Reshaping a nanobody against a Streptomyces sigma factor

The starting design was a nanobody modelled against a largely helical surface of a Sigma-70 family RNA polymerase sigma factor from Streptomyces. Every structure and binding effect here was computed, so each is a plausible guess rather than a measurement.

Target, possibly one domain of the protein: MRRARISDIRIGFEAFCEANREPYVRYAEKWIDDLAEARRCVEAVFDALEPRWVSVLGTQSPAARVWKDLRAEAAHRTPDVGSPAGKFHAVLRDDQADIVLLHHDLRLPLERAARLMGLDRPIAQALLRGAERDLSERFEA

Starting nanobody: QVQLQESGGGLVQPGGSLRLSCAASGTGGTLLLMGWYRQAPGKERELVASILLPDIIKYAESVEGRFTISRDNVKNTLYLQMNSLKPEDTAMYYCRDNLTDSWGQGTQVTVSS

The two are predicted to dock like this:
Amino acid sequence: MRRARISDIRIGFEAFCEANREPYVRYAEKWIDDLAEARRCVEAVFDALEPRWVSVLGTQSPAARVWKDLRAEAAHRTPDVGSPAGKFHAVLRDDQADIVLLHHDLRLPLERAARLMGLDRPIAQALLRGAERDLSERFEA
Amino acid sequence: QVQLQESGGGLVQPGGSLRLSCAASGTGGTLLLMGWYRQAPGKERELVASILLPDIIKYAESVEGRFTISRDNVKNTLYLQMNSLKPEDTAMYYCRDNLTDSWGQGTQVTVSS
């Protein structure tokens, strides 16, 4: 019983990393524009997460906490040139920019994008609609 | 640095078609928040078509139904398909990144018999 608890925590961490690695790399690429560096970014996030996994599991939304760490790490590694992610983050709130990148640019279903960001689907949909409105108002022809 | 290079212009008869291409590099990698503009001699530059998000595309009234904006994210290229061309479509056509206000050097379209 107690021995299985440690094994279950490790299995849970590995499953989280496996499920999120590929979409996290695709997202990081929109900041970094270098696949090898985007992969290193994601692995650095997972390396920092591993010793804190149990603590992160105690939060209200583990996925949302890790997502914020991913965004911060990707932004930190981005040179001072425009990137697709930087373009949307310059004109939208960070969560709006991220949902637009995931759903419209990376073509993830909204439900998957929400899960990656640790958001409920109605919140993700409201973010997306708000981003569409804000872009339309800002860039009217 | 966003860099935009237009191509595909030329001389065409009325009723003809052309497809303009805009190769984007630098910060233009999403091919969103972009548009096509044109400037005829002696006139101000005007919007032809813009794409803000895949579902938010706007056309000038004068070209609606005849022109189509599209994008190829693999080639990182924005297109303008121009059908049923008229002499009044004669202009220099420019690709623009709306966020950075970056422009290409333009490609000439001339519609003449």

Numbering runs sequentially along each chain, without an antibody scheme. The nanobody's CDR1 lay against the target's P84, K87, F88 and F139, while CDR2 covered F88, V100, H104, E132, L135 and F139. CDR3 reached the target's K87 and F139, with nanobody D97 forming a salt bridge to the lysine. Each mutant was built on the incumbent, the best design so far, and compared with it. All mutations were in the nanobody.

The first mutant was P54L/L99T. In CDR2, P54 had rested on the target's H104, and in CDR3, L99 had leaned on its K87. The mutant looked like a worse binder in the prediction and was dropped. With no reliable pose to inspect, the cause was unclear, though losing proline's rigidity or leucine's greasy surface could have mattered.

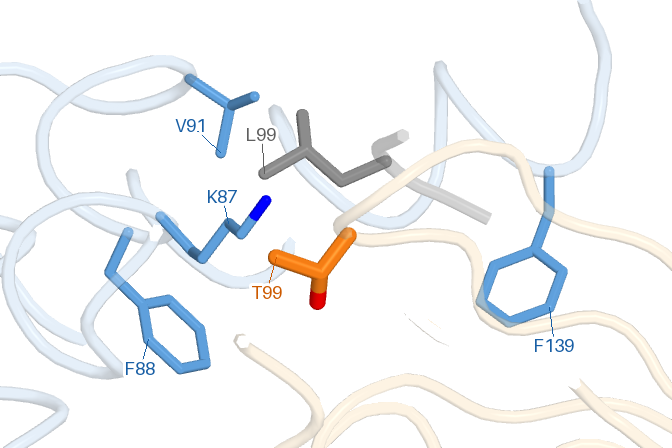
L99T near target K87, F88, V91 and F139, with the old side chain gray, the new one orange and target residues blue. In every panel, a dashed line is a polar contact in that particular model; the description keeps to bonds found in a majority of the models.

L33F/L53M replaced two leucines. CDR1's L33 had touched the target's K87, F88 and F139, and CDR2's L53 its F88, V100, H104 and L135. With these mutations, predicted binding appeared diminished, and the incumbent stayed. The mutant could not be placed with confidence. Both replacements were hydrophobic, so shape may have been the problem.

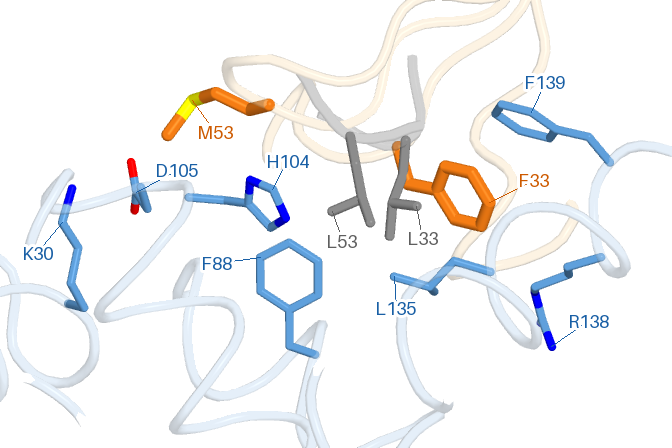
L33F/L53M with target residues including F88, H104, L135 and F139.

T30D put an acid in CDR1, where threonine had sat against the target's P84. The nanobody's hold was predicted to tighten greatly, and this became the incumbent. D30 kept the P84 contact and formed a salt bridge with the target's K30. In CDR2, S50, P54 and D55 picked up the target's F139, D105 and H104 respectively. A negative charge probably suited this spot because target lysines K30 and K87 both lay nearby.

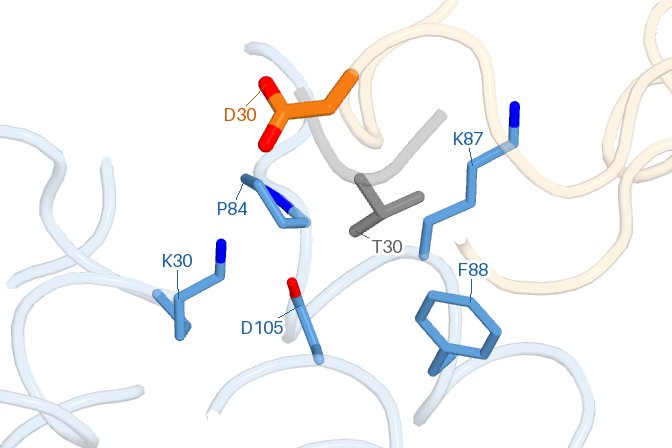
T30D with target K30, P84, K87 and F88.

Next came T27N/L33Q/L99G. All three old residues had met the target's K87, T27 through a backbone hydrogen bond. L33 also touched target F88, and L99 target A90. The change seemed to hurt predicted binding badly and was discarded. No trustworthy pose emerged. Removing two leucines plausibly stripped the cover from the lysine's hydrocarbon stem, but no single mutation could be blamed.

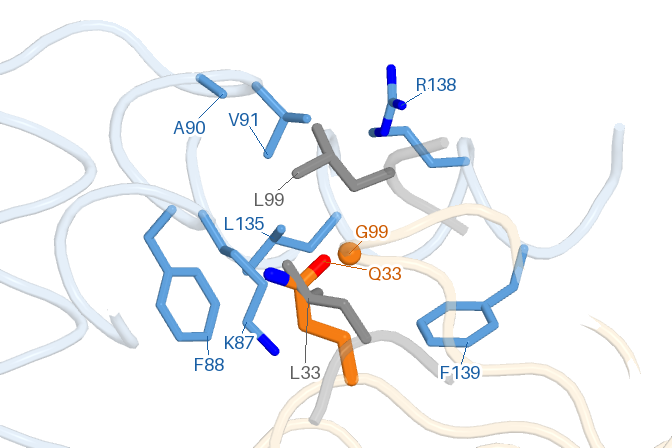
L33Q/L99G with target residues including K87, F88, A90 and V91.

L53T shortened the leucine lying on the target's F88, V100 and H104. Predicted binding strength was lower than the incumbent's, so leucine stayed. Threonine still reached F88 and H104 but missed V100. Nanobody D55 gained a salt bridge to target R107, while D30 lost its bridge to target K30. In these surroundings, the smaller side chain apparently gave up packing without enough in return.

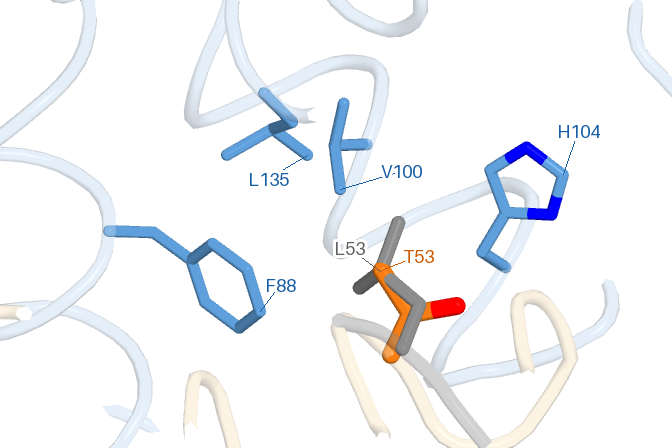
L53T with target F88, V100, H104 and L135.

L52V/D55Y/N98L spanned CDR2 and CDR3. L52 had touched the target's L135 and F139, D55 had hydrogen bonded to its H104, and N98 had hydrogen bonded to its R138 while resting on F139. This looked like a far worse binder in the model and was set aside. V52 and L98 kept their neighbors, and Y55 lay on target R107. The side chain hydrogen bonds were gone, and CDR1 lost its bridge to target K30 and some contact with K87. The combination may have shifted how the whole nanobody sat.

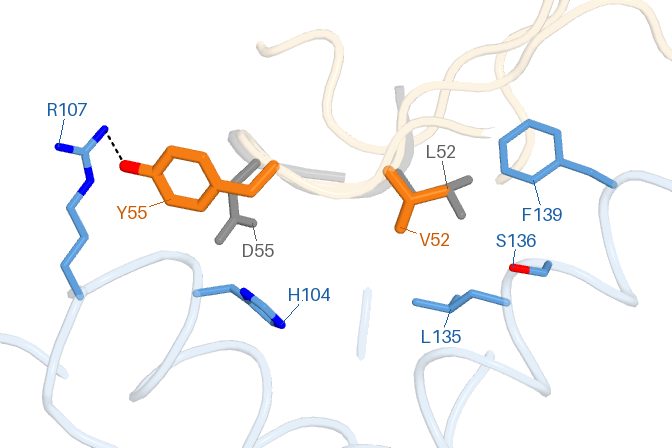
L52V/D55Y with target H104, R107, L135 and F139.

L52V/L53T/I56F stayed within CDR2. L52 had met the target's L135 and F139, L53 its F88, V100 and H104, and I56 its H104 and E132. With this trio, predicted binding appeared enhanced, and all three were carried forward. V52 added target F88, T53 touched D105 and hydrogen bonded to the backbone of H104, and F56 extended to L135. Nanobody D30 traded its salt bridge for a backbone hydrogen bond to target K87. Since L53T alone had been unfavorable, the residues probably worked together, with two smaller side chains perhaps letting the loop settle beside a larger ring.

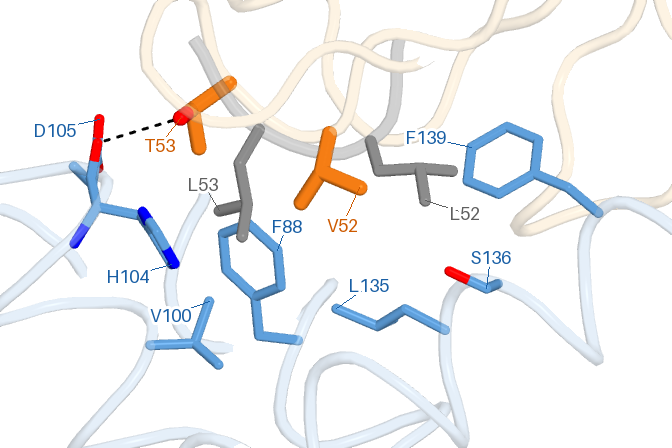
L53T/L52V with target residues including F88, H104, D105 and L135.

In L32M/D55K, CDR1's L32 had contacted the target's P84, K87 and F88, and D55 had touched its H104 and formed a salt bridge with R107. The hold was expected to loosen, and neither mutation was kept. Methionine had the same partners as leucine, but K55 put a positive charge beside the target's arginine, and nanobody T53 lost its hydrogen bond. Repulsion was the likeliest explanation, although it was not tested alone.

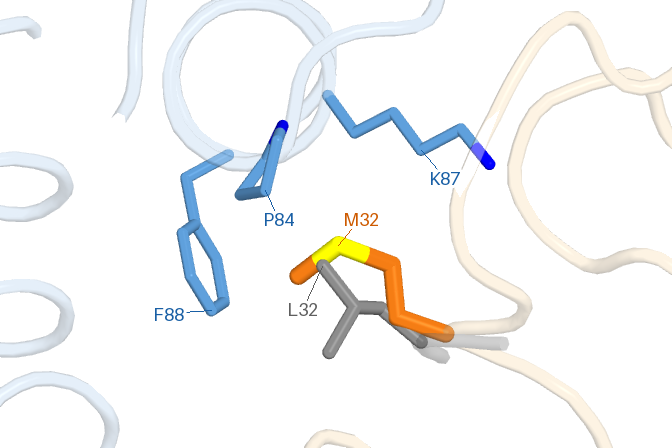
L32M with target P84, K87 and F88.

L33T/S50R/F56P followed. L33 had lain on the target's K87 and F88, S50 on its F139, and F56 on its H104, E132 and L135. The change seemed to do heavy damage to predicted binding, leaving the incumbent in place. The pose was too uncertain to read. Shrinking two hydrophobic residues and setting a long, charged one beside F139 were all plausible costs.

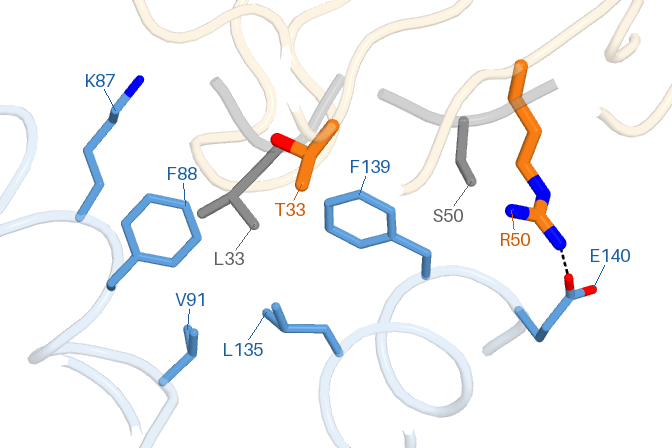
L33T/S50R with target residues including K87, F88, F139 and E140.

D30Q removed the charge from a residue that touched the target's P84 and made a backbone hydrogen bond to its K87. Computed binding strength fell below the incumbent's, so aspartate remained. Glutamine preserved the hydrogen bond but lost P84. Even without a salt bridge in the incumbent, a short acid seemed better suited to the nearby lysines.

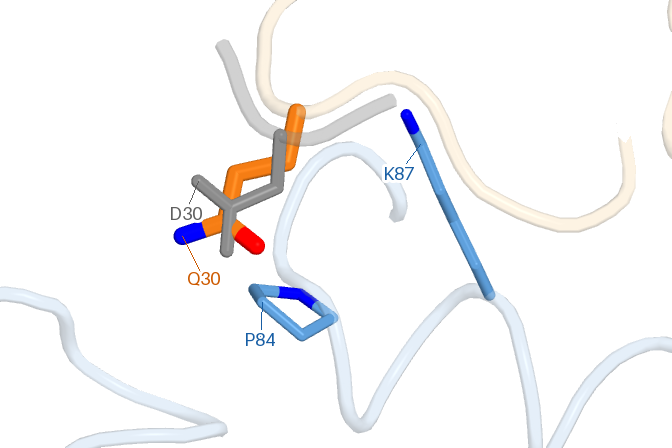
D30Q with target P84 and K87.

F56I restored the original isoleucine in place of the ring spanning the target's H104, E132 and L135. The mutant looked like a much weaker binder in the prediction and was dropped. Isoleucine reached only H104, and nanobody V52 lost target F88, while N98 gained hydrogen bonding to target R138. This single reversal showed that F56 mattered greatly alongside V52 and T53, probably because its broad ring filled space that isoleucine could not.

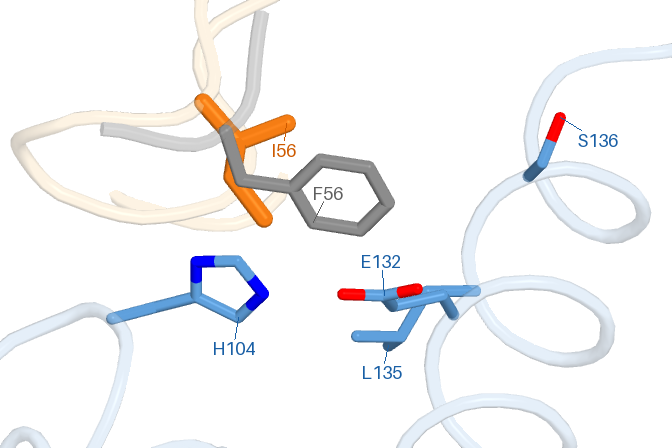
F56I with target H104, E132, L135 and S136.

G28I/D30Y/L32I reworked CDR1. G28 had grazed the target's G82, D30 had met its P84 and K87, and L32 its P84, K87 and F88. With these mutations, modelled binding appeared sharply diminished, and none was retained. I28 only brushed target V81, Y30 spread across G82, S83 and P84, and I32 kept leucine's partners. Nanobody T27 lost its hydrogen bond to K87, although I32 gained one and D97 formed a salt bridge there. Losing the acid and stiffening the loop may have outweighed those gains.

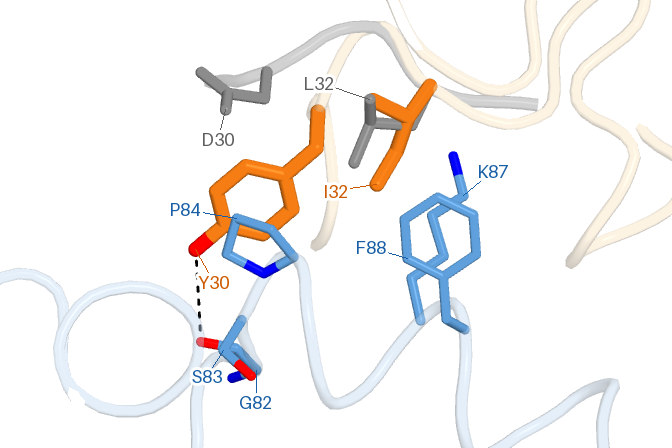
L32I/D30Y with target G82, S83, P84, K87 and F88.

L32Y/S50M/F56L changed residues that had touched, respectively, the target's P84, K87 and F88, its F139, and its H104, E132 and L135. The hold was predicted to loosen considerably, and the incumbent stood. Y32 left P84 and K87 to hydrogen bond with target D105, M50 stayed on F139, and L56 made only glancing contact with E132. Nanobody T53 lost its hydrogen bond. As with F56I, the missing ring was a likely contributor.

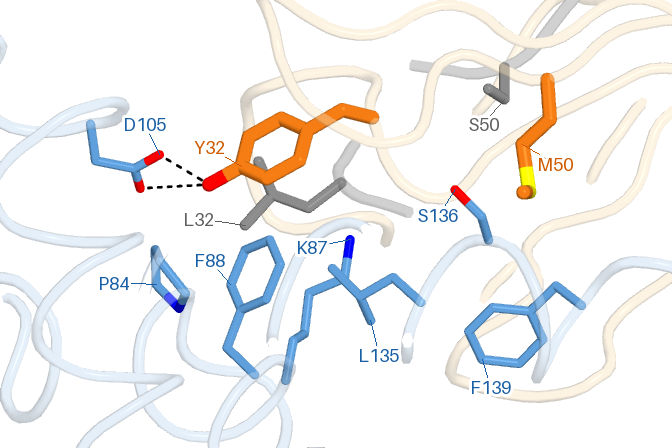
L32Y/S50M with target residues including K87, F88, D105 and F139.

T53P/F56E replaced the threonine that touched the target's F88 and D105 and bonded to its H104 backbone, along with the ring on its H104, E132 and L135. The change seemed to hurt greatly in the prediction and was discarded. No dependable pose was found. Proline cannot donate a hydrogen bond, and glutamate might have been repelled by the target's E132.

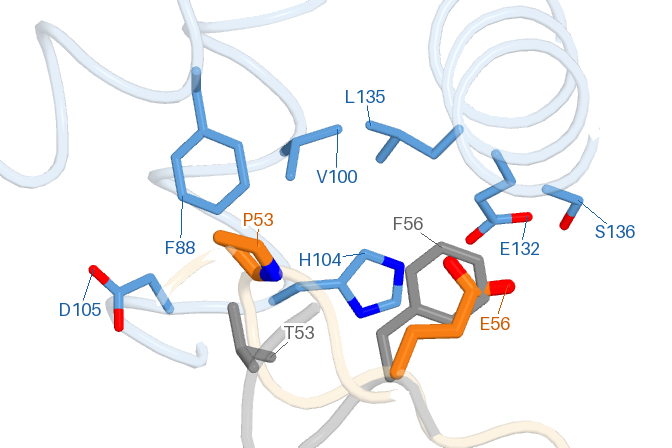
T53P/F56E laid onto the earlier design's pose, with target residues including F88, H104, E132 and L135.

D55Y/N98L revisited two mutations. D55 now touched the target's H104 and formed a salt bridge with its R107, while N98 made a backbone hydrogen bond to its R138 and touched F139. Predicted binding strength was higher than the incumbent's, and both were kept. Y55 lay on R107, and L98 on R138 and F139. Nanobody Y37 gained contact with F139, and D30 formed a salt bridge with target K87. Arginine offers a flat face and a greasy stem, which could suit tyrosine and leucine. Both mutations had fared badly alongside V52 before, so their value apparently depended on T53, F56 or both.

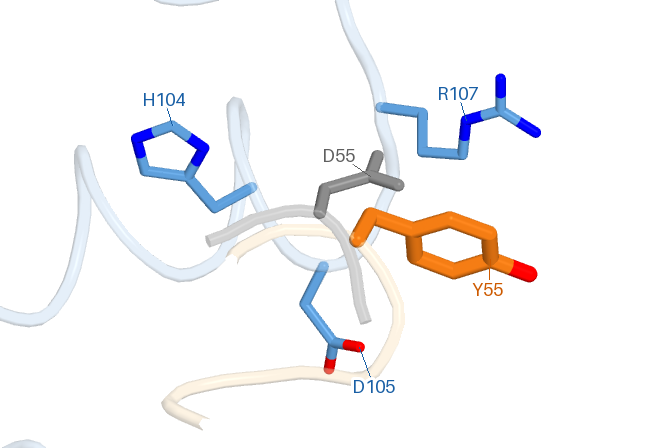
D55Y with target H104, D105 and R107.

That mutant, T30D/L52V/L53T/D55Y/I56F/N98L relative to the start, was the best overall. It was predicted to bind far better than the starting design, with a confidently modelled interface.

Final nanobody: QVQLQESGGGLVQPGGSLRLSCAASGTGGDLLLMGWYRQAPGKERELVASIVTPYFIKYAESVEGRFTISRDNVKNTLYLQMNSLKPEDTAMYYCRDLLTDSWGQGTQVTVSS

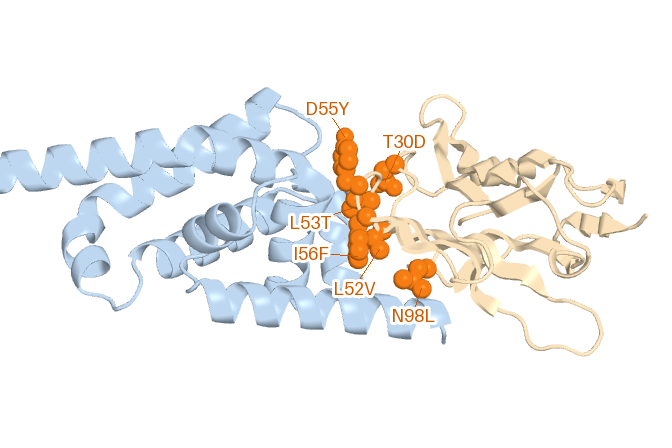
The final complex, with the target pale blue, the nanobody pale orange and side chains that differ from the start as orange spheres.

For this target, the predictions favor a short acid at nanobody position 30, near target K87, and a phenylalanine ring at 56, against target H104 and E132. With that ring present, they favor valine at 52 on target F88 and L135, and threonine at 53 bonding to the H104 backbone. In the same setting, tyrosine at 55 and leucine at 98 together suit the target's R107, R138 and F139. Leucines at 32, 33 and 99 seem worth keeping around target K87 and F88, though they were only changed in combinations. The predictions argue against losing the acid or the ring, or shrinking position 53 on its own, and more tentatively against a positive charge beside target R107.